# Redesigning a minibinder against a Cellulophaga TonB family protein

The target was a TonB family protein from Cellulophaga, possibly a single domain of it: MLYNHTMKKIYVLALLFLAFQNVATAQQETIIEEIEIREVEDVEEMTEIPFSVLDIAPLFPGCENDSSEDKKDCFQQKIFDHISANFIYPEEAKKNNIQGRVFSRFIIDGTGKITNITVRGPHELLENEAKRITALIPNMLEPGQHGGEIVRTLYSIPLTFKL

The starting binder was this miniprotein: DAERELRLYRRLFEKNRKKFIENPEELEQFLEQLAFVLVENGIEFSREEIEEMLDAFPPEKRERYIEFIEDQIAIMRARQ

All structures and outcomes here are computed predictions, untested by experiment.

## Trial 1: L12Y

In the binder's first helix, L12 rested against the target's M46, P50 and V53. With tyrosine there, predicted affinity fell sharply. The variant could not be placed reliably on the target, so its contacts offered no explanation.

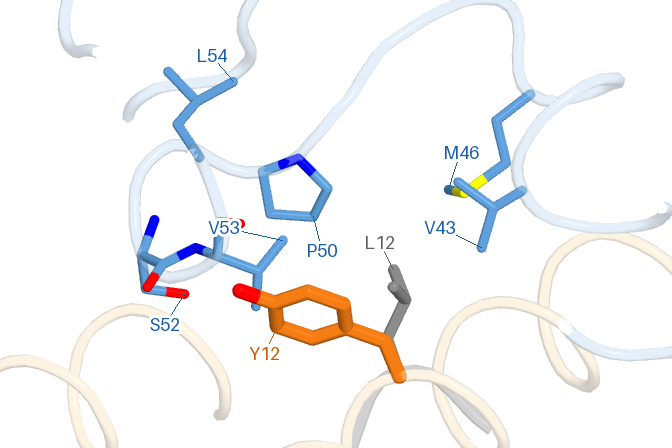
L12Y laid onto the earlier pose near target M46, P50 and V53, with the old side chain gray, the new one orange and target residues blue. Dashes in these pictures mark polar contacts in a single prediction; the text counts only contacts that most of the models share.

## Trial 2: Q29N

Q29, in the binder's second helix, touched target S52 and Y155 and hydrogen-bonded to S156. The asparagine variant was predicted to bind worse. One carbon shorter, it only grazed those residues, which suggested a problem of reach.

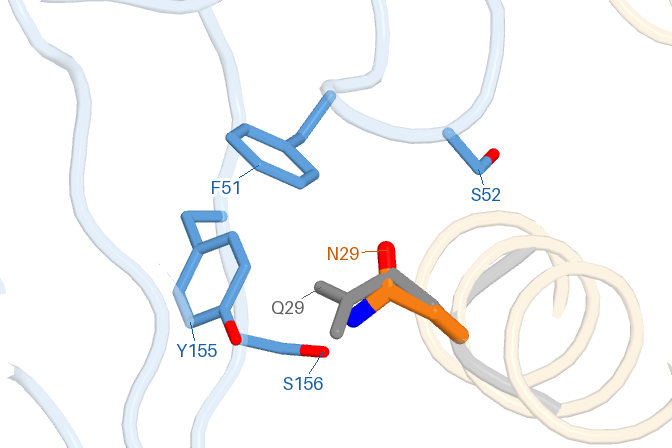
Q29N beside target F51, S52, Y155 and S156.

## Trial 3: N16M

Methionine replaced the first helix's N16, which leaned on target V53. Predicted affinity was much lower. M16 still met V53, but binder K19 and Q29 lost their contacts with target S52, so the longer side chain may have disturbed its neighbours.

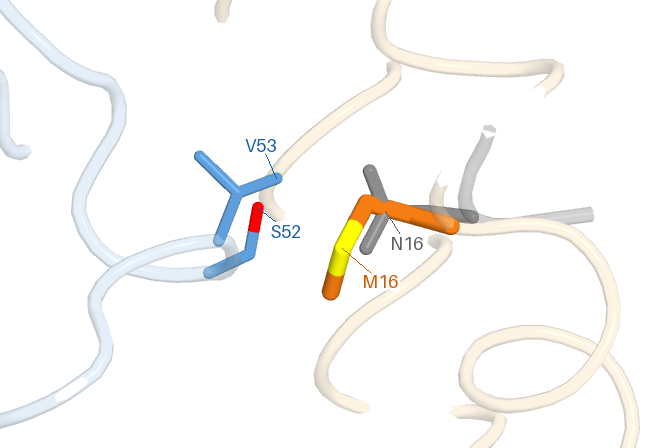
N16M with target S52 and V53.

## Trial 4: F30S+E40N

Both replacements lay in the second helix, where F30 covered target V53 and E40 formed a salt bridge with target R105. The pair was predicted to be very damaging, and no dependable binding arrangement emerged. Losing a hydrophobic contact, a charge pair or both could have been responsible.

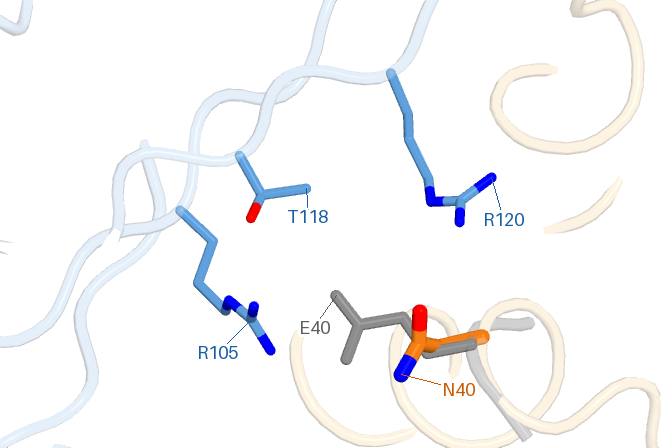
E40N overlaid on the earlier pose, with target R105, T118 and R120.

## Trial 5: L8R+E40Y

The first helix's L8 lay against target D42 and M46, while binder E40 paired with target R105. This variant scored far below the starting design, and its position on the target was uncertain. Again the acid at position 40 had gone, but a new charge beside M46 might also have hurt.

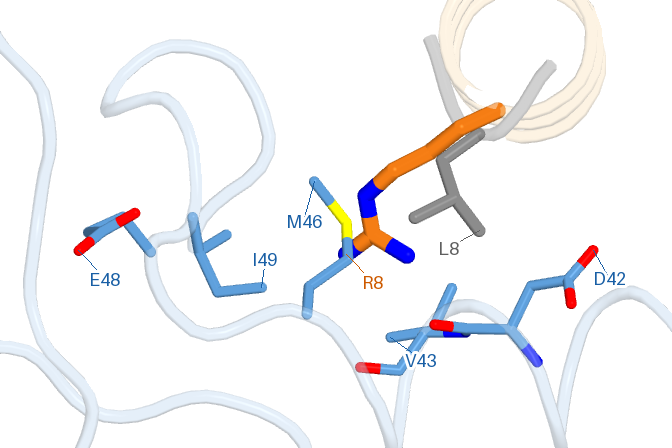
L8R overlaid on the earlier pose, with target D42, V43 and M46.

## Trial 6: F20L

F20, in the first helix, only brushed target S52 and V53. With leucine, predicted affinity fell. L20 settled against V53, but binder Q29 and Q33 lost their hydrogen bonds to target S156. The smaller side chain may have let the second helix shift.

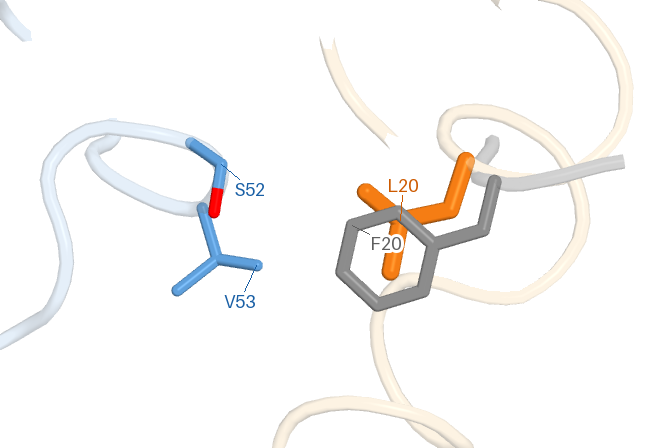
F20L near target S52 and V53.

## Trial 7: E28R

The second helix's E28 had no lasting contact with the target. Reversing its charge left predicted affinity about the same. Arginine reached target P158 while binder Q29 lost some contacts, perhaps an even trade. The starting sequence remained the best design so far.

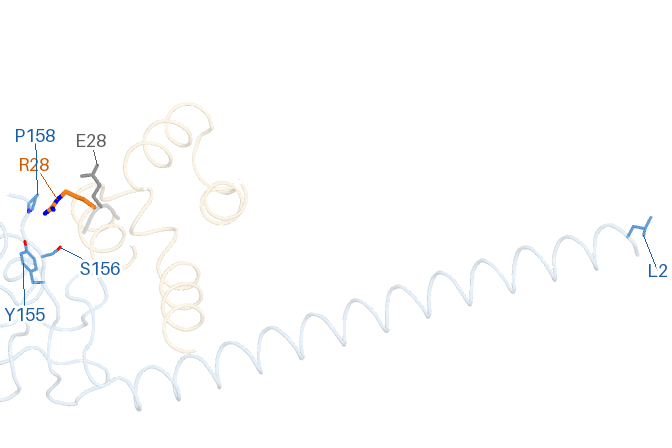
E28R with target Y155, S156 and P158.

## Trial 8: E26L

Leucine replaced E26, a second-helix residue salt-bridged to target K72. Predicted affinity rose, and this became the best design so far. L26 nestled against target F51, S52 and K72, although binder K19 lost its hydrogen bond to S52. Exposed salt bridges often contribute little, and covering an aromatic ring and a lysine's hydrocarbon stem was probably worth more.

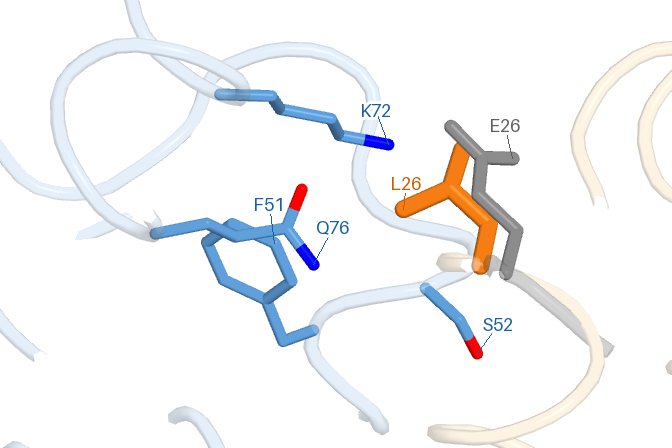
E26L among target F51, S52, K72 and Q76.

## Trial 9: Q29N

With L26 carried forward, binder Q29 still touched target S52 and Y155 and hydrogen-bonded to S156. Shortening it was predicted to be damaging. N29 kept Y155 and the bond to the S156 backbone, but lost S52 and the bond to the S156 side chain, again consistent with reduced reach.

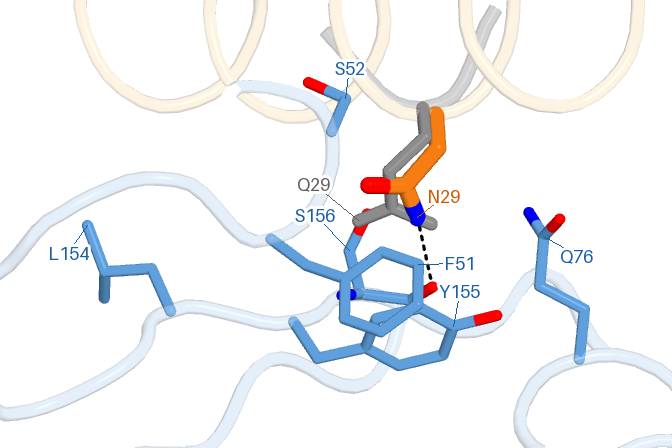
Q29N with target S52, L154, Y155 and S156.

## Trial 10: L12I+K19Y

In the first helix, L12 spanned target M46, P50 and V53, and K19 sat near the like charge of target K72. The variant was predicted to bind far worse. Y19 hydrogen-bonded to K72, but I12 retained only V53. The lost hydrophobic contact was a plausible cause, though neither replacement was tested alone.

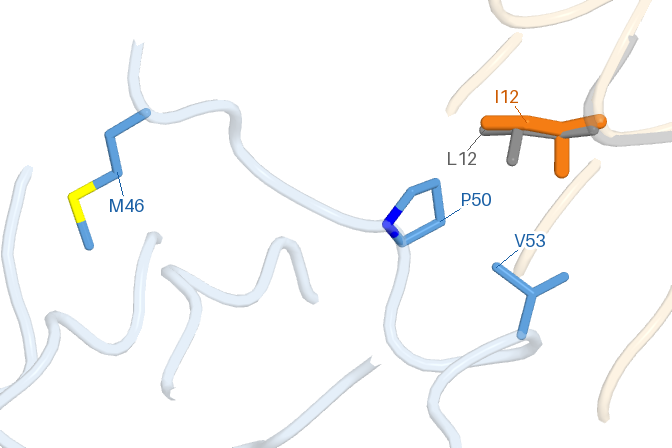
L12I facing target M46, P50 and V53.

## Trial 11: E32I

The second helix's E32 met target F103 and P158 and hydrogen-bonded to S156. Isoleucine was predicted to be tolerated, without a gain, and was not kept. It touched all three residues, so nonpolar contact may have offset the missing hydrogen bond.

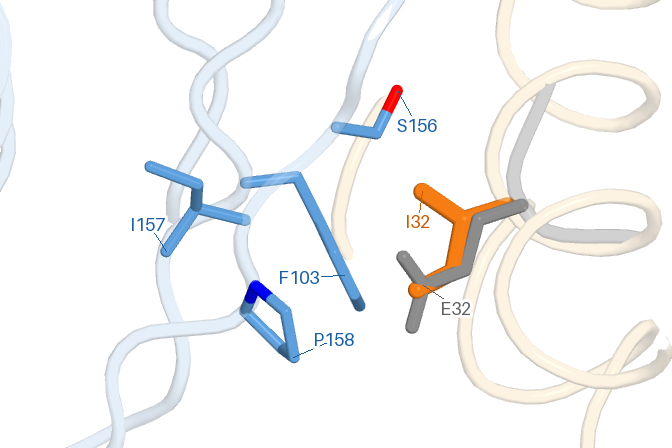
E32I beside target F103, S156 and P158.

## Trial 12: R4K+Y9L

Early in the first helix, R4 formed a salt bridge with target E45, and Y9 rested on target P50. Predicted affinity was lower with the pair. K4 preserved the bridge, whereas L9 hardly reached P50. Aromatic rings stack well on proline, which might explain the loss, though the two effects could not be separated.

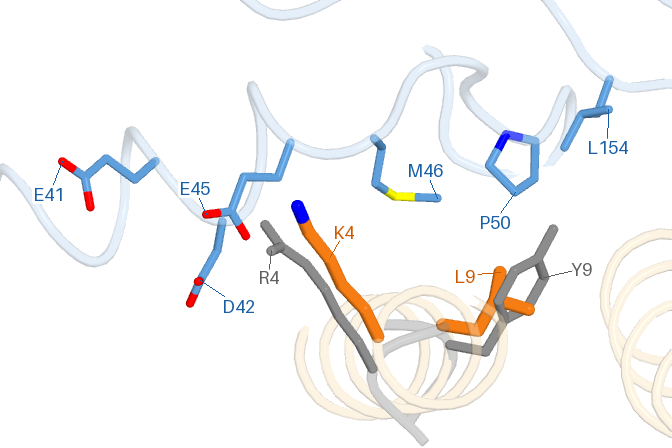
R4K+Y9L with target E45, M46 and P50.

## Trial 13: Q29N+Q72T

Binder Q29 contacted target S52, Y155 and S156, and Q72, in the fourth helix, touched target F103. Together the replacements were predicted to be advantageous, and both joined E26L in the best design so far.

N29 held Y155 and the S156 backbone, and T72 stayed against F103. Binder L26 gained a backbone hydrogen bond to target S52, and binder F30 reached target P50. Only Q72T distinguished this variant from trial 9, so threonine made the difference, at least alongside N29. Perhaps it let the binder seat a little differently.

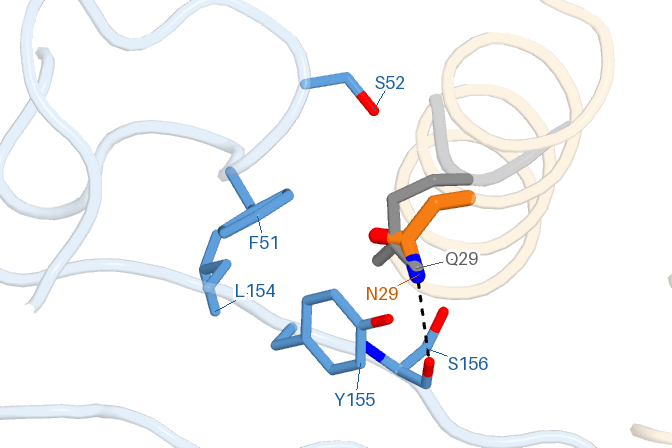
Q29N near target F51, S52, Y155 and S156.

## Trial 14: E40Q+R79F

Binder E40 paired with target R105. R79, in the binder's terminal loop, lay along target G121 through E124 and formed a salt bridge with E127. Predicted affinity fell steeply. Q40 managed a hydrogen bond to R105, and F79 kept only P122. Removing two salt bridges was the likely cost, with each one's share unknown.

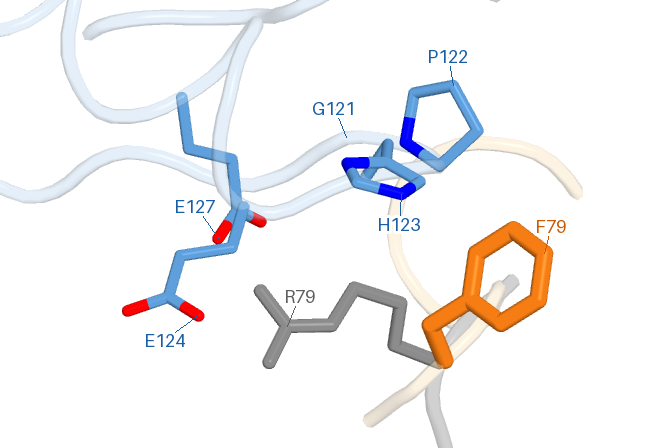
R79F beside target G121 through E124 and E127.

## Trial 15: Q80M

The binder's last residue, Q80, had no consistent target partner. With methionine, predicted affinity was essentially unchanged. M80 just skimmed target R120, probably too lightly to matter.

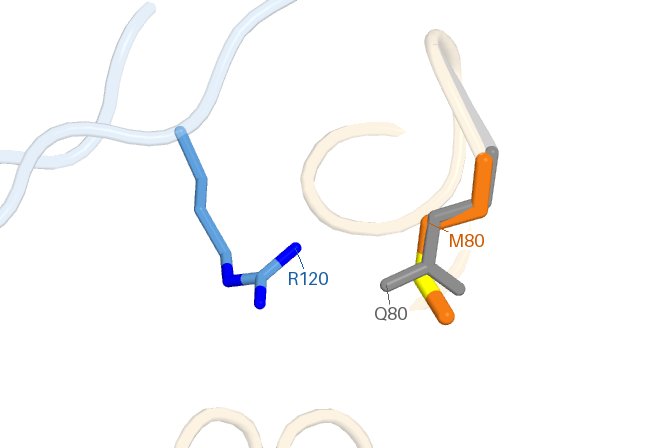
Q80M near target R120.

## Trial 16: E25G+E63K

The second helix's E25 grazed target Q76, and the fourth helix's E63 made no stable target contact. The variant scored level with the best design so far. G25 remained marginal and K63 found no partner, suggesting that neither position contributed much.

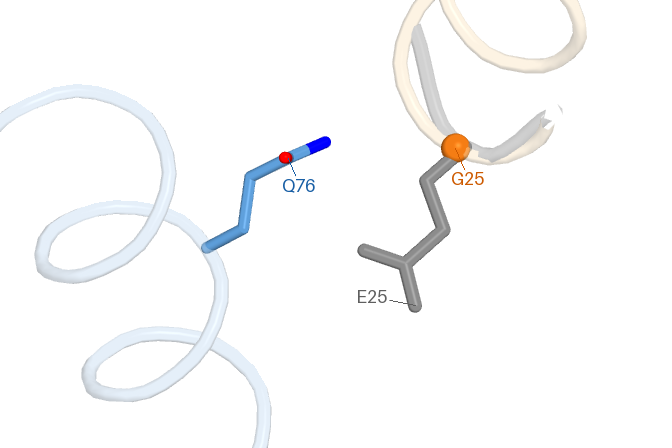
E25G near target Q76.

## Trial 17: L12Y

In the binder now carrying L26, N29 and T72, L12 still contacted target M46, P50 and V53. Tyrosine was predicted to bind about equally well and was not adopted. It kept M46 and V53 but lost P50. The contrast with trial 1 suggested that the surrounding sequence mattered, although the contacts did not show how.

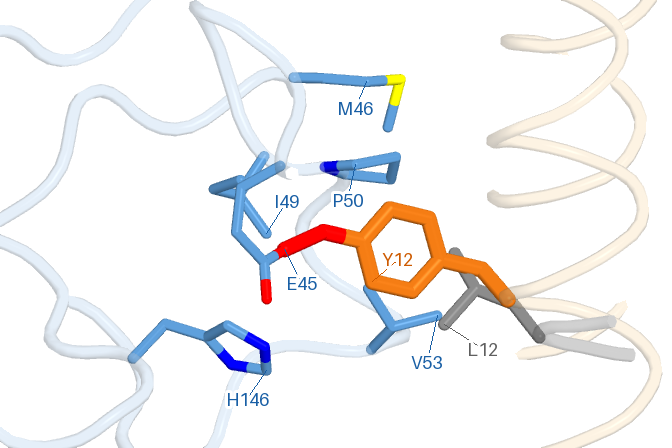
L12Y with target M46, P50 and V53.

## Trial 18: Q33N

The second helix's Q33 touched target R105 and L154 and hydrogen-bonded to S156. Predicted affinity held steady with asparagine, which was not carried forward. N33 lost R105 but kept the other contacts and added a hydrogen bond to the L154 backbone, which may have compensated.

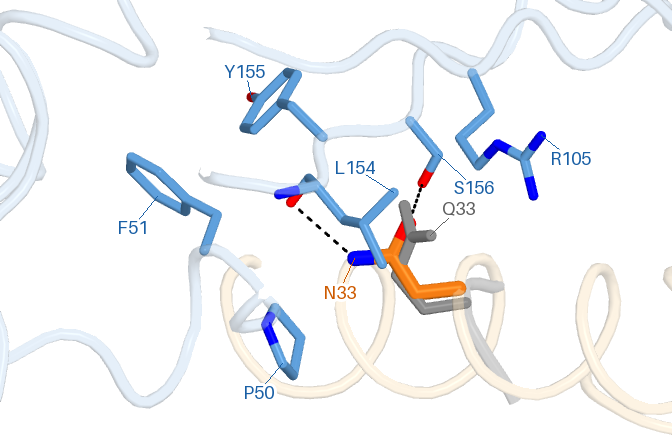
Q33N among target R105, L154, Y155 and S156.

## The design with E26L+Q29N+Q72T

The overall best design carried these three replacements and was predicted to bind far better than the start, with a confidently modelled interface.

Its sequence was: DAERELRLYRRLFEKNRKKFIENPELLENFLEQLAFVLVENGIEFSREEIEEMLDAFPPEKRERYIEFIEDTIAIMRARQ

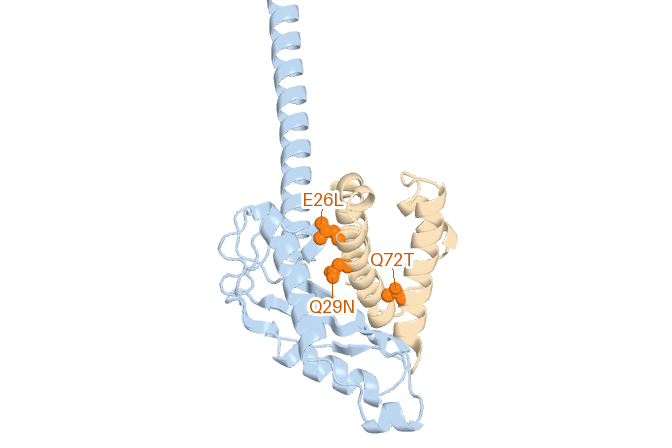
The final complex, with the target pale blue, the binder pale orange and the side chains of E26L, Q29N and Q72T as orange spheres.

## What the predictions favored

Around target M46 and P50 through V53, the predictions favored a largely hydrophobic binder face of L8, Y9, L12, F20, L26 and F30. The clearest lesson was at position 26, where leucine scored above a salt-bridging glutamate. Extra hydrophobicity did not help everywhere, since asparagine did far better than methionine at 16.

Along target L154 through S156, the modelled interface used hydrogen-bonding amides at binder positions 29 and 33, with asparagine at 29 favored only alongside T72. Binder E32, F36, T72, I75 and M76 covered target F103. Position 32 also accepted isoleucine, while 36, 75 and 76 were never varied. Charge pairs linked binder R11 to target D42, binder E40 to target R105, and binder R79 to target E127.

The predictions argued against methionine at 16 and leucine at 20. Paired replacements also counselled against giving up L8, Y9, F30 or the charges at 40 and 79, and against isoleucine at 12, though none of these was isolated. Positions 25, 28, 63 and 80 tolerated the changes tried, with no predicted gain.